# Nanobody interactions with the RlpA surface

A protein surface that mixes exposed aromatic rings, charged side chains and open loop backbone poses a chemical problem. A binder has to cover the nonpolar parts while giving the polar groups partners that make up for the water they lose. This site on RlpA, an endolytic peptidoglycan transglycosylase from Gammaproteobacteria, presented such a mixture to a 125-residue nanobody.

Target sequence: MLKISLRGLLFSIFCASSSFVYAAEEGIASYYSDVFQGKKTASGSVYDRNKLTGAHKKIPFGTKVKITDLKNNKSVIVTITDRGPYSKKRIVDLSYAAAKEIDLIKAGISKVKLEIIE

Starting nanobody: QVQLVESGGGSVQAGGSLRLSCAASGSTDSIDAMGWFRQAPGKEREGVAALYISYGYKYYANSVKGRFTVSLDNAKNTVYLQMNSLKPEDTALYYCAAAKFARGPWNSDYDVDYWGQGTQVTVSA

Folding the sequences together gives this model.
Amino acid sequence: MLKISLRGLLFSIFCASSSFVYAAEEGIASYYSDVFQGKKTASGSVYDRNKLTGAHKKIPFGTKVKITDLKNNKSVIVTITDRGPYSKKRIVDLSYAAAKEIDLIKAGISKVKLEIIE
Amino acid sequence: QVQLVESGGGSVQAGGSLRLSCAASGSTDSIDAMGWFRQAPGKEREGVAALYISYGYKYYANSVKGRFTVSLDNAKNTVYLQMNSLKPEDTALYYCAAAKFARGPWNSDYDVDYWGQGTQVTVSA
């Protein structure tokens, strides 16, 4: 019976992958201007200010990342759907809703830690 | 290298109009947004209006919506700010600004790569 070997391999792969510790990326976060509402992103999805999304220059589309504001320790999980920012200091642009969850709206920018979750 | 030169500042009475111009020269193909900031004496510099060039979208601060219009002449690499119904509160030094990769709200100057020297606008009561 061949069923046991395939399921054993899948469980071993999951155990190995659960030991991933992603290097934290630190940098500046900002958020999308409302002028982009309803416009197509680099992934082909439509930017919606009410969804929890972000832009990153390299992280694959669909990847979930945790963004922690280093000033207030609030965090939000976003899905990467867009490219950029292509700034030396800025590492992520958040949707309005994501920025609101970490109190970024008033300041416009903040220093954050970015951690890949999946 | 990009250089920005503002012109069109001056003094007017409340209710009047002015048109600011900002000519961009140099390596302008890399500019993704152009617009205007202003700074009144003793206040923080604030975003006024901008054009996100590759997208064609315009930003206006709430304090200027309906009174100010930003536009671009691509052939001349010149952004304009038409300022109508001017108020004493609009008195400030107006800076042209340009950014290579701008997506954020124009109320923050964090992404600004190039600044003009500024042109004074004075609105008398």
């Amino acid at each position: 019976m061949l069923k046991i070997s395939l399921r054993g391999l899948l469980f071993s792969i999951f155990c190995a992958s659960s030991s991933f510790v992603y290097a934290a990326e630190e940098g500046i976060a900002s958020y999308y201007s409302d002028v982009f509402q309803g416009k197509k992103t680099a992934s082909g999805s439509v930017y919606d200010r009410n969804k929890l999304t972000g832009a990153h220059k390299k992280i694959p589309f669909g990847t979930k990342v945790k963004i922690t504001d280093l000033k207030n320790n609030k965090s939000v999980i976003v899905t990467i759907t867009d490219r950029g920012p292509y700034s030396k200091k800025r590492i992520v642009d958040l949707s309005y809703a994501a920025a609101k969850e970490i109190d970024l709206i008033k300041a416009g920018i903040s220093k954050v830690k970015l951690e890949i979750i999946e | 290298q990009v250089q920005l030169v503002e012109s069109g500042g001056g003094s007017v009475q409340a209710g009047g109009s002015l048109r600011l111009s900002c000519a961009a020269s140099g390596s302008t193909d890399s500019i993704d947004a152009m617009g205007w900031f202003r700074q009144a004496p003793g206040k923080e510099r604030e975003g006024v209006a901008a054009l996100y060039i590759s997208y064609g979208y315009k930003y206006y601060a709430n304090s200027v919506k309906g009174r100010f219009t930003v536009s671009l002449d691509n052939a001349k690499n010149t952004v304009y700010l038409q300022m109508n119904s001017l108020k004493p509160e609009d008195t400030a030094l107006y800076y042209c600004a340009a950014a290579k990769f701008a997506r954020g709200p124009w109320n923050s100057d964090y992404d600004v790569d190039y600044w003009g020297q500024g042109t004074q606008v004075t609105v008398s009561a």

All structures, and every gain, loss or tie described here, were computational estimates rather than measurements. Residues are numbered sequentially along each chain, with no antibody numbering scheme. At each step, a script applied mutations to the baseline, meaning the best design so far.

At the start, the binder's CDR2 tyrosines Y52, Y55 and Y57 gathered around target V35 and F36. In CDR3, R103 reached target D82 and D93, while F101, P105, Y110 and D111 met target Y86, Y31, I109 and R90, respectively.

## The CDR3 contacts at target Y31 and Y86

In step 1, with P105K in place, the binder was predicted to underperform the baseline. Binder P105 had rested against target Y31, whereas the lysine variant could not be placed reliably on the target. Proline offers a compact nonpolar surface and restrains the backbone, and a flexible, charged lysine may have sacrificed both.

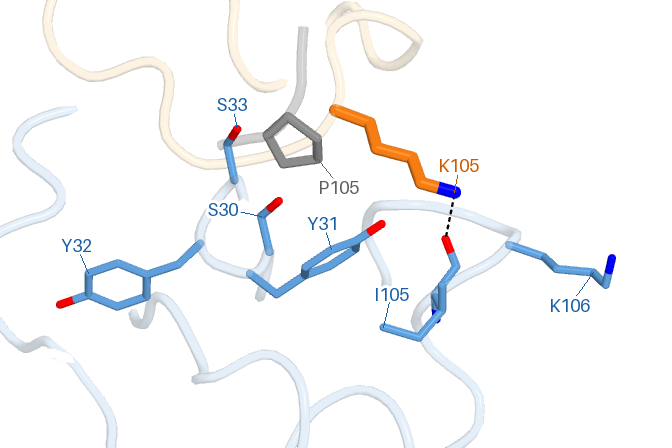
Binder P105K near target Y31, Y32 and S33, with the old side chain in gray, the new one in orange and target residues in blue. Each close-up shows one of several predicted models, with close polar atoms joined by dashes; only those that persist from model to model count as bonds in the text.

Step 2 combined Y57Q and F101D, and the pair outperformed the baseline in the prediction. Binder F101 had only leaned on target Y86. Aspartate touched P85 and Y86, hydrogen-bonded to the backbone of Y86 and S87, and engaged R90 through both a salt bridge and a backbone hydrogen bond. A short carboxylate plausibly suited this loop's exposed backbone and positive charge.

Binder Q57 kept the tyrosine's contacts with target V35 and K39 but lost F36, and binder D111 added packing against target R90. Both mutations were carried forward, their separate contributions unknown.

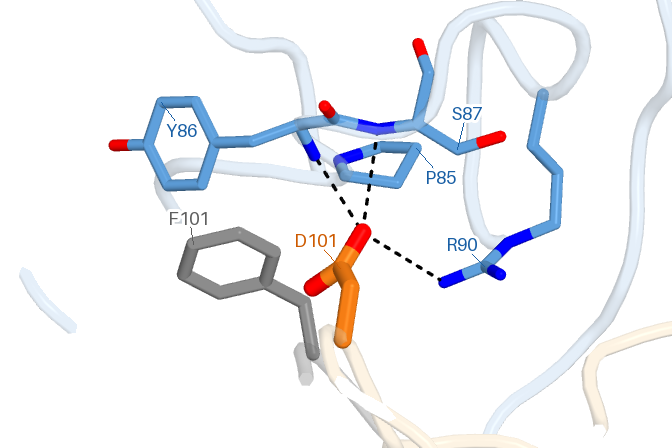
Binder F101D beside target P85, Y86, S87 and R90.

Step 3 paired Q57S with P105K, and modelled target engagement fell far below the baseline. Binder Q57 had lain against target V35 and K39, and P105 against Y31 and S33, but the variant had no dependable bound structure. Lysine had already been unfavorable alone, and the shorter serine may have added to the cost.

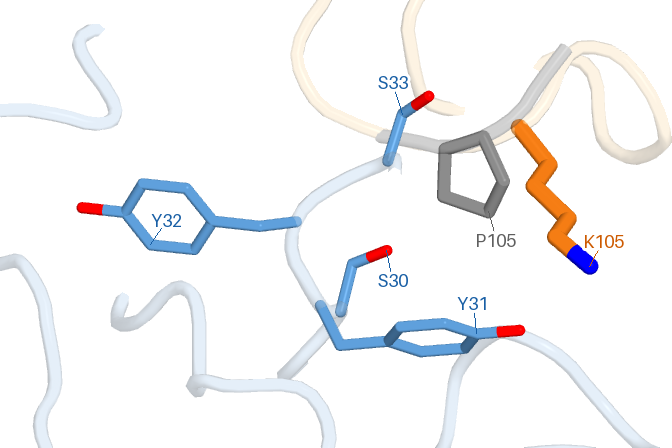
Binder P105K next to target S30, Y31, Y32 and S33.

## Around target F36, D82 and D93

In step 4, Y55R in the binder strengthened predicted binding. The tyrosine had packed against target F36, and arginine preserved that contact while adding a salt bridge to D82. Its long side chain apparently served both the ring and the nearby acid. Elsewhere, binder Q57 picked up contact with target F36, and binder Y110 lost contact with target I28. Y55R joined the baseline.

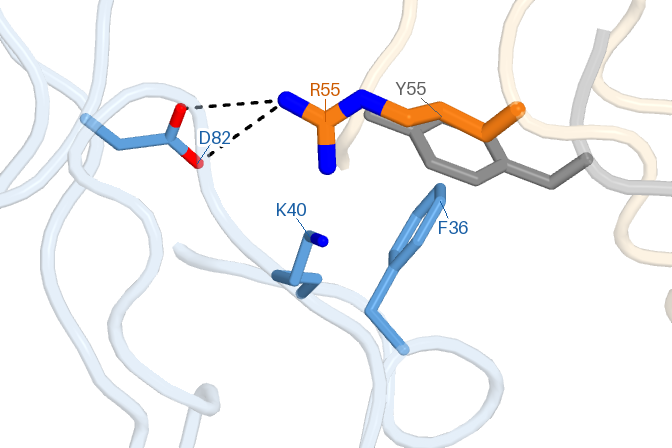
Binder Y55R with target F36, K40 and D82.

After Q57S and R103H in step 5, the binder showed a large loss in computed affinity. Binder R103 had packed against target Y32, F36 and D93, formed a salt bridge with D93, and hydrogen-bonded to Y32 and the R83 backbone. Its own backbone paired with that of S33.

Histidine kept the backbone pairing, touched Y32, G84 and D93, and hydrogen-bonded to D93. It lost the salt bridge, the F36 contact and the bonds to Y32 and R83, as might be expected of a shorter, mostly neutral residue. Binder S57 gained a hydrogen bond to the target V35 backbone but no longer reached F36 or K39, so either mutation could have contributed.

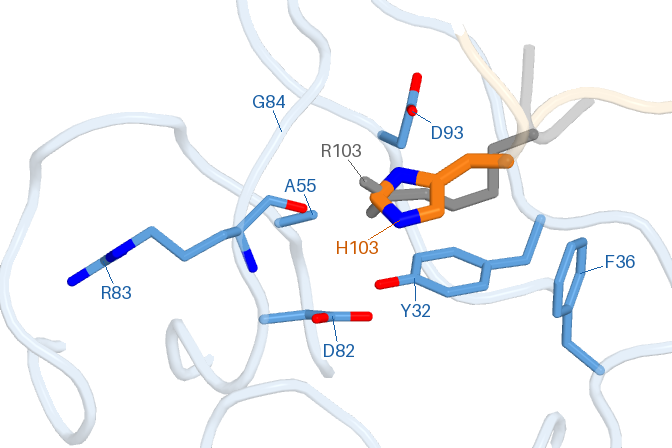
Binder R103H among target Y32, F36, D82, R83 and D93.

## The patch at target S30 and I109

With Y110W and D111L in place in step 6, the binder was predicted to outbind the baseline. Tryptophan covered target S30, G108 and I109 as the tyrosine had, though without its hydrogen bond to S30. Binder D111 had packed against target R90 and formed a salt bridge with it, while leucine made no persistent target contact.

The contacts therefore did not explain the gain. A broader ring may have covered the patch better, and binder D101 already offered target R90 a countercharge. Both mutations were kept.

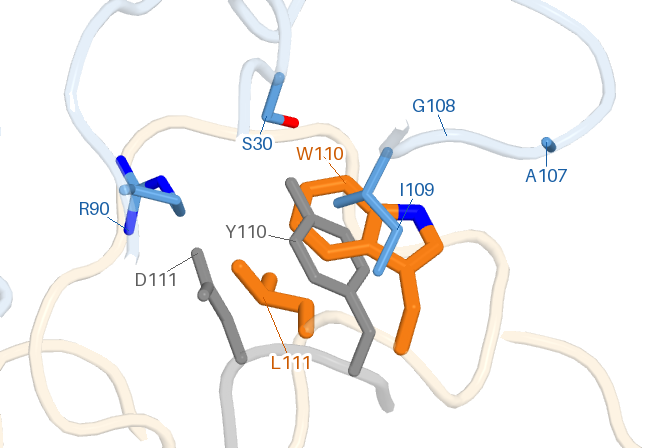
Binder Y110W and D111L near target S30, R90, G108 and I109.

## Target D93 and the Y31 to S33 stretch

Step 7 introduced R103Y and N107D, which stood far below the baseline in the prediction. Tyrosine retained the arginine's packing on target Y32, F36 and D93 and its bonds to the S33 and R83 backbone. It added a hydrogen bond to D82 but lost the one to Y32, along with the D93 salt bridge.

Binder N107 had only grazed target Y31, and D107 found no lasting partner. Binder D101 gained packing on target R90 but also sat close to the like-charged D93. Removing a positive charge while adding a negative one probably suited this acidic region poorly.

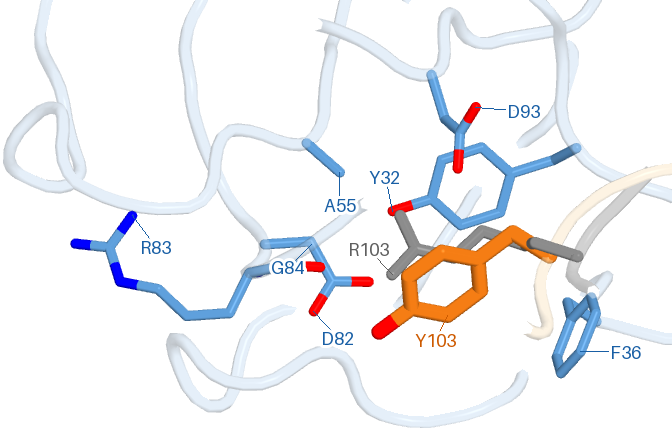
Binder R103Y among target Y32, F36, D82, R83 and D93.

In step 8, R103Y and P105H sharply reduced modelled engagement. Binder H105 touched target Y31 and S33 just as proline had. Y103 again filled much of the arginine's place and hydrogen-bonded to target D82, without a salt bridge to D93. Binder D101 exchanged its backbone hydrogen bond to target R90 for packing. Similar coverage seemingly could not make up for the lost charge, lost loop rigidity, or both.

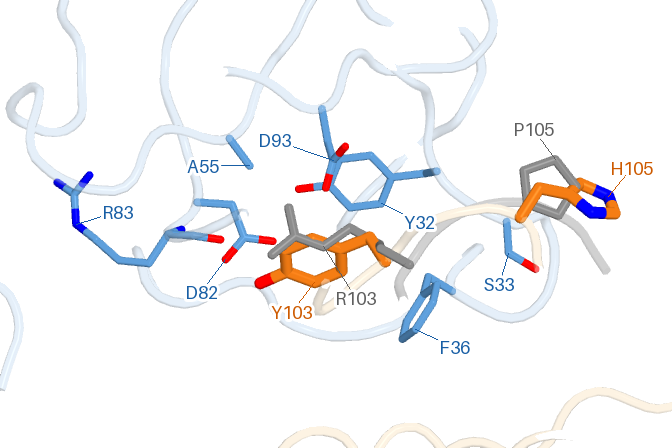
Binder R103Y and P105H with target Y32, S33, F36, D82 and D93.

## The CDR2 face at target V35

In step 9, Y52R and R55D in the binder greatly weakened predicted binding. Binder Y52 had covered target V35 and F36, and R55 had touched F36 while pairing with D82. No trustworthy complex emerged for the variant. Aspartate could have repelled target D82, while arginine at 52 would have brought charge onto a nonpolar patch.

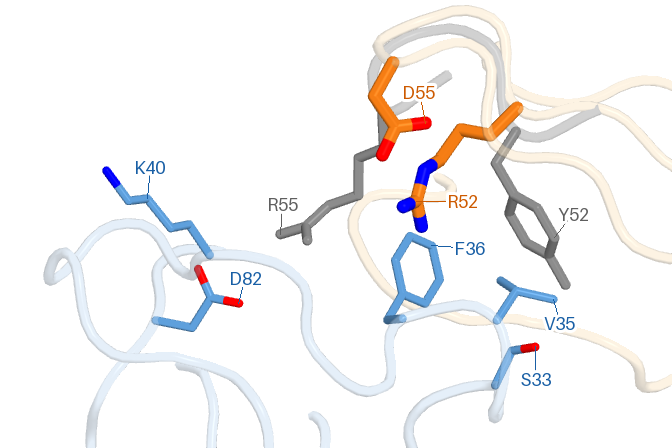
Binder Y52R and R55D near target V35, F36 and D82, with the variant laid onto the earlier design's pose.

After K58V and P105R in step 10, expected affinity was far below the baseline. Binder K58 had merely brushed target V35, whereas P105 had sat against Y31 and S33. The variant's placement was uncertain, leaving no new contacts to interpret. The result echoed lysine at 105, although K58V could have shared the blame.

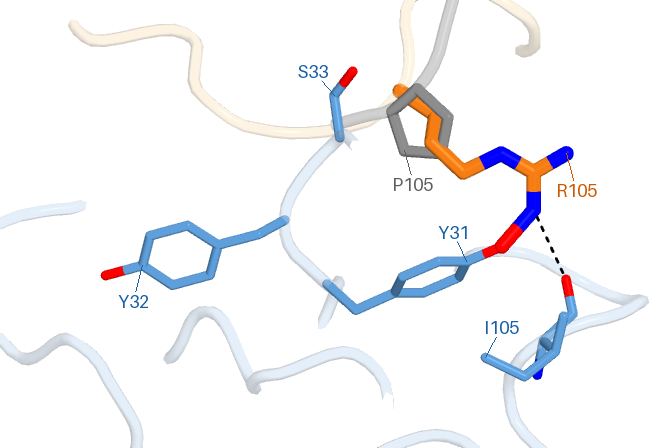
Binder P105R beside target Y31, Y32 and S33.

## CDR3 beside target I109 and R90

With W110I in place in step 11, the binder was predicted to fall short of the baseline. Tryptophan had spanned target S30, G108 and I109, but isoleucine reached only I109. Binder L111 also came to touch target I109, without rescuing the result. This single mutation suggested that the patch needed the breadth of a ring as well as hydrophobicity.

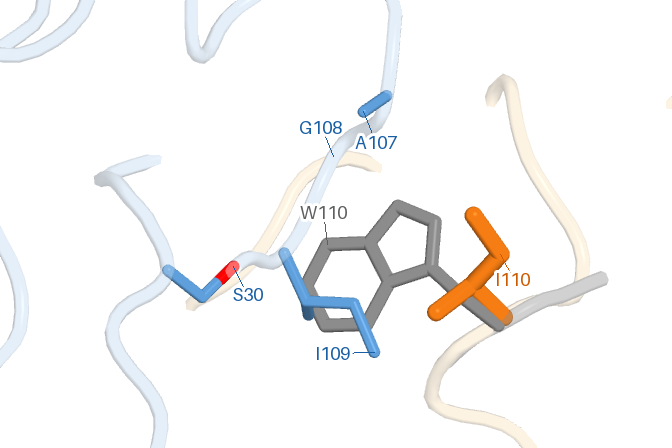
Binder W110I with target S30, A107, G108 and I109.

Step 12 tested G104M, which roughly matched the baseline in the prediction. The glycine had made only glancing contact with target Y31 and S33, while methionine packed against R90. Binder P105 gained contact with target Y32, and binder D101 lost its packing on target S87. These shifts may have offset one another, and the mutation was not kept.

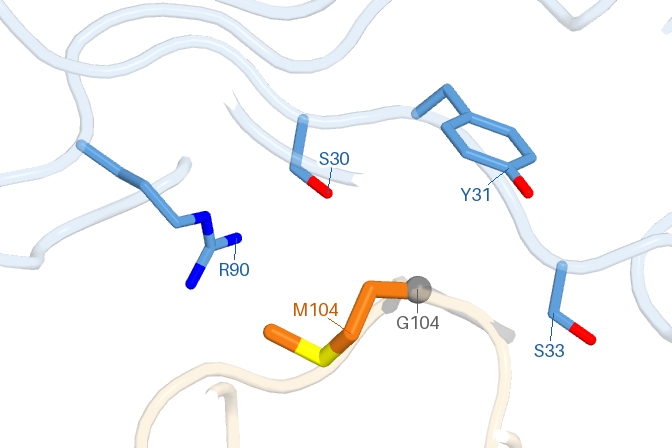
Binder G104M near target Y31, S33 and R90.

Step 13 brought Y52R together with D101E, and computed engagement dropped steeply. Binder Y52 had covered target V35 and F36, while D101 had bonded to the Y86 and S87 backbone and to R90. The variant did not settle into a reliable pose. Glutamate preserved the charge but may have been too long for that network. Y52R had also appeared in an earlier large loss, so glutamate's own effect remained unclear.

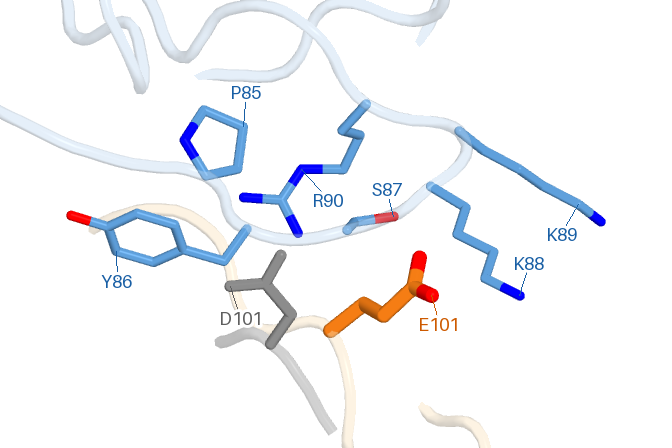
Binder D101E by target Y86, S87 and R90, with the variant laid onto the earlier design's pose.

## The region between target Y32 and D93

In step 14, R103Y and P105S in the binder severely weakened predicted binding, and the modelled arrangement was too uncertain to read. Binder R103 had linked target Y32, S33, F36, R83 and D93, with P105 resting on Y31 and S33. Removing the charge and loosening the loop together may have undermined that fit.

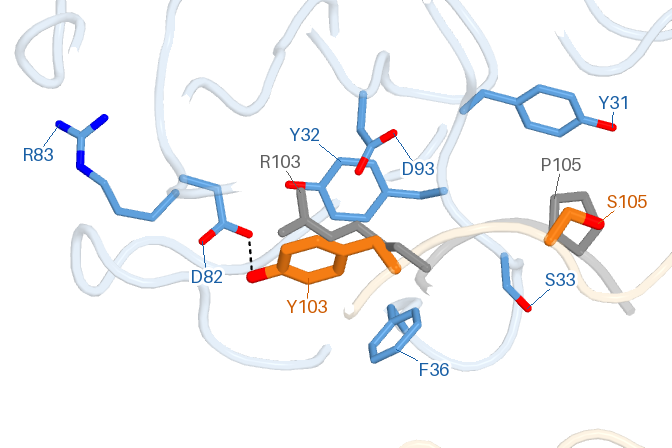
Binder R103Y and P105S with target Y31, Y32, S33, F36 and D93.

After Y59T and R103Y in step 15, the binder was expected to have much lower affinity than the baseline. Binder Y59 had packed against target V35, which threonine scarcely reached. Y103 kept the backbone pairing with target S33 and packing on F36 and D93, but lost Y32, the R83 hydrogen bond and the salt bridge. Every variant containing R103Y had fared far worse, which pointed to the arginine's importance, although it was never replaced alone.

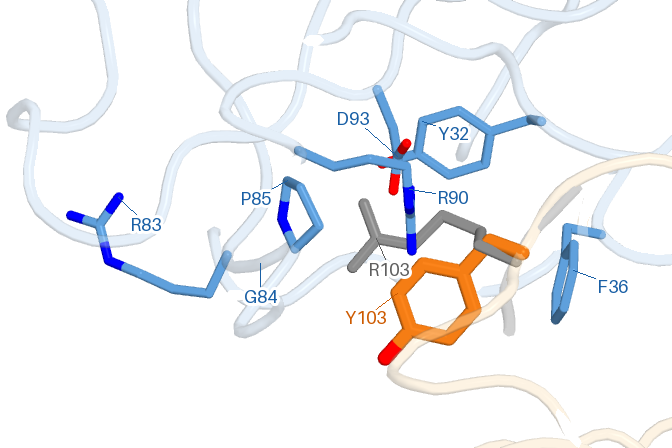
Binder R103Y among target Y32, F36, R83 and D93.

## What the target wants from a binder

The best design was the one from step 6, carrying Y55R, Y57Q, F101D, Y110W and D111L. It was predicted to bind far better than the starting nanobody, with a confidently modelled interface.

Final sequence: QVQLVESGGGSVQAGGSLRLSCAASGSTDSIDAMGWFRQAPGKEREGVAALYISRGQKYYANSVKGRFTVSLDNAKNTVYLQMNSLKPEDTALYYCAAAKDARGPWNSDWLVDYWGQGTQVTVSA

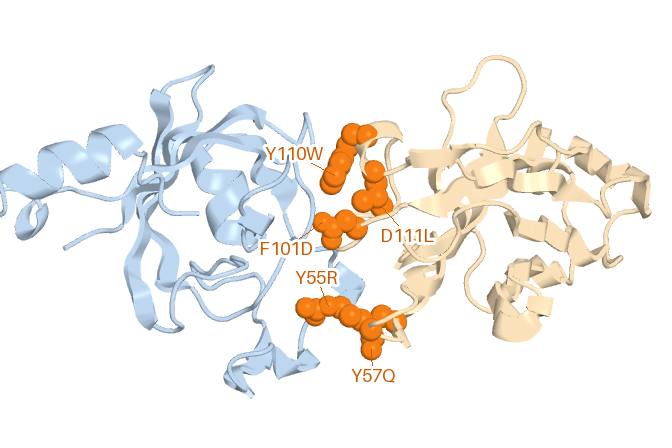
The whole final complex, with the target in pale blue, the binder in pale orange and side chains that differ from the start as orange spheres.

The predictions favored charges matched to their local partners: binder R103 reaching between the target's aromatic rings to D93, R55 lying against target F36 and pairing with D82, and a short acid at 101 meeting the target's Y86 and S87 backbone and R90. Around these, they favored compact P105 against target Y31 and S33, and a broad ring at 110 over target S30, G108 and I109. Binder Y52, Q57 and Y59 supplied the packing around target V35, though none was tested alone. Position 104 tolerated methionine, and the salt bridge from 111 appeared dispensable alongside W110.

The clearest changes to avoid, from single mutations, were lysine at 105 and isoleucine at 110. On the less direct evidence of paired mutations, the predictions also disfavored replacing R103 or P105, putting arginine at 52, reversing the charge at 55, shortening 57 to serine and lengthening the acid at 101.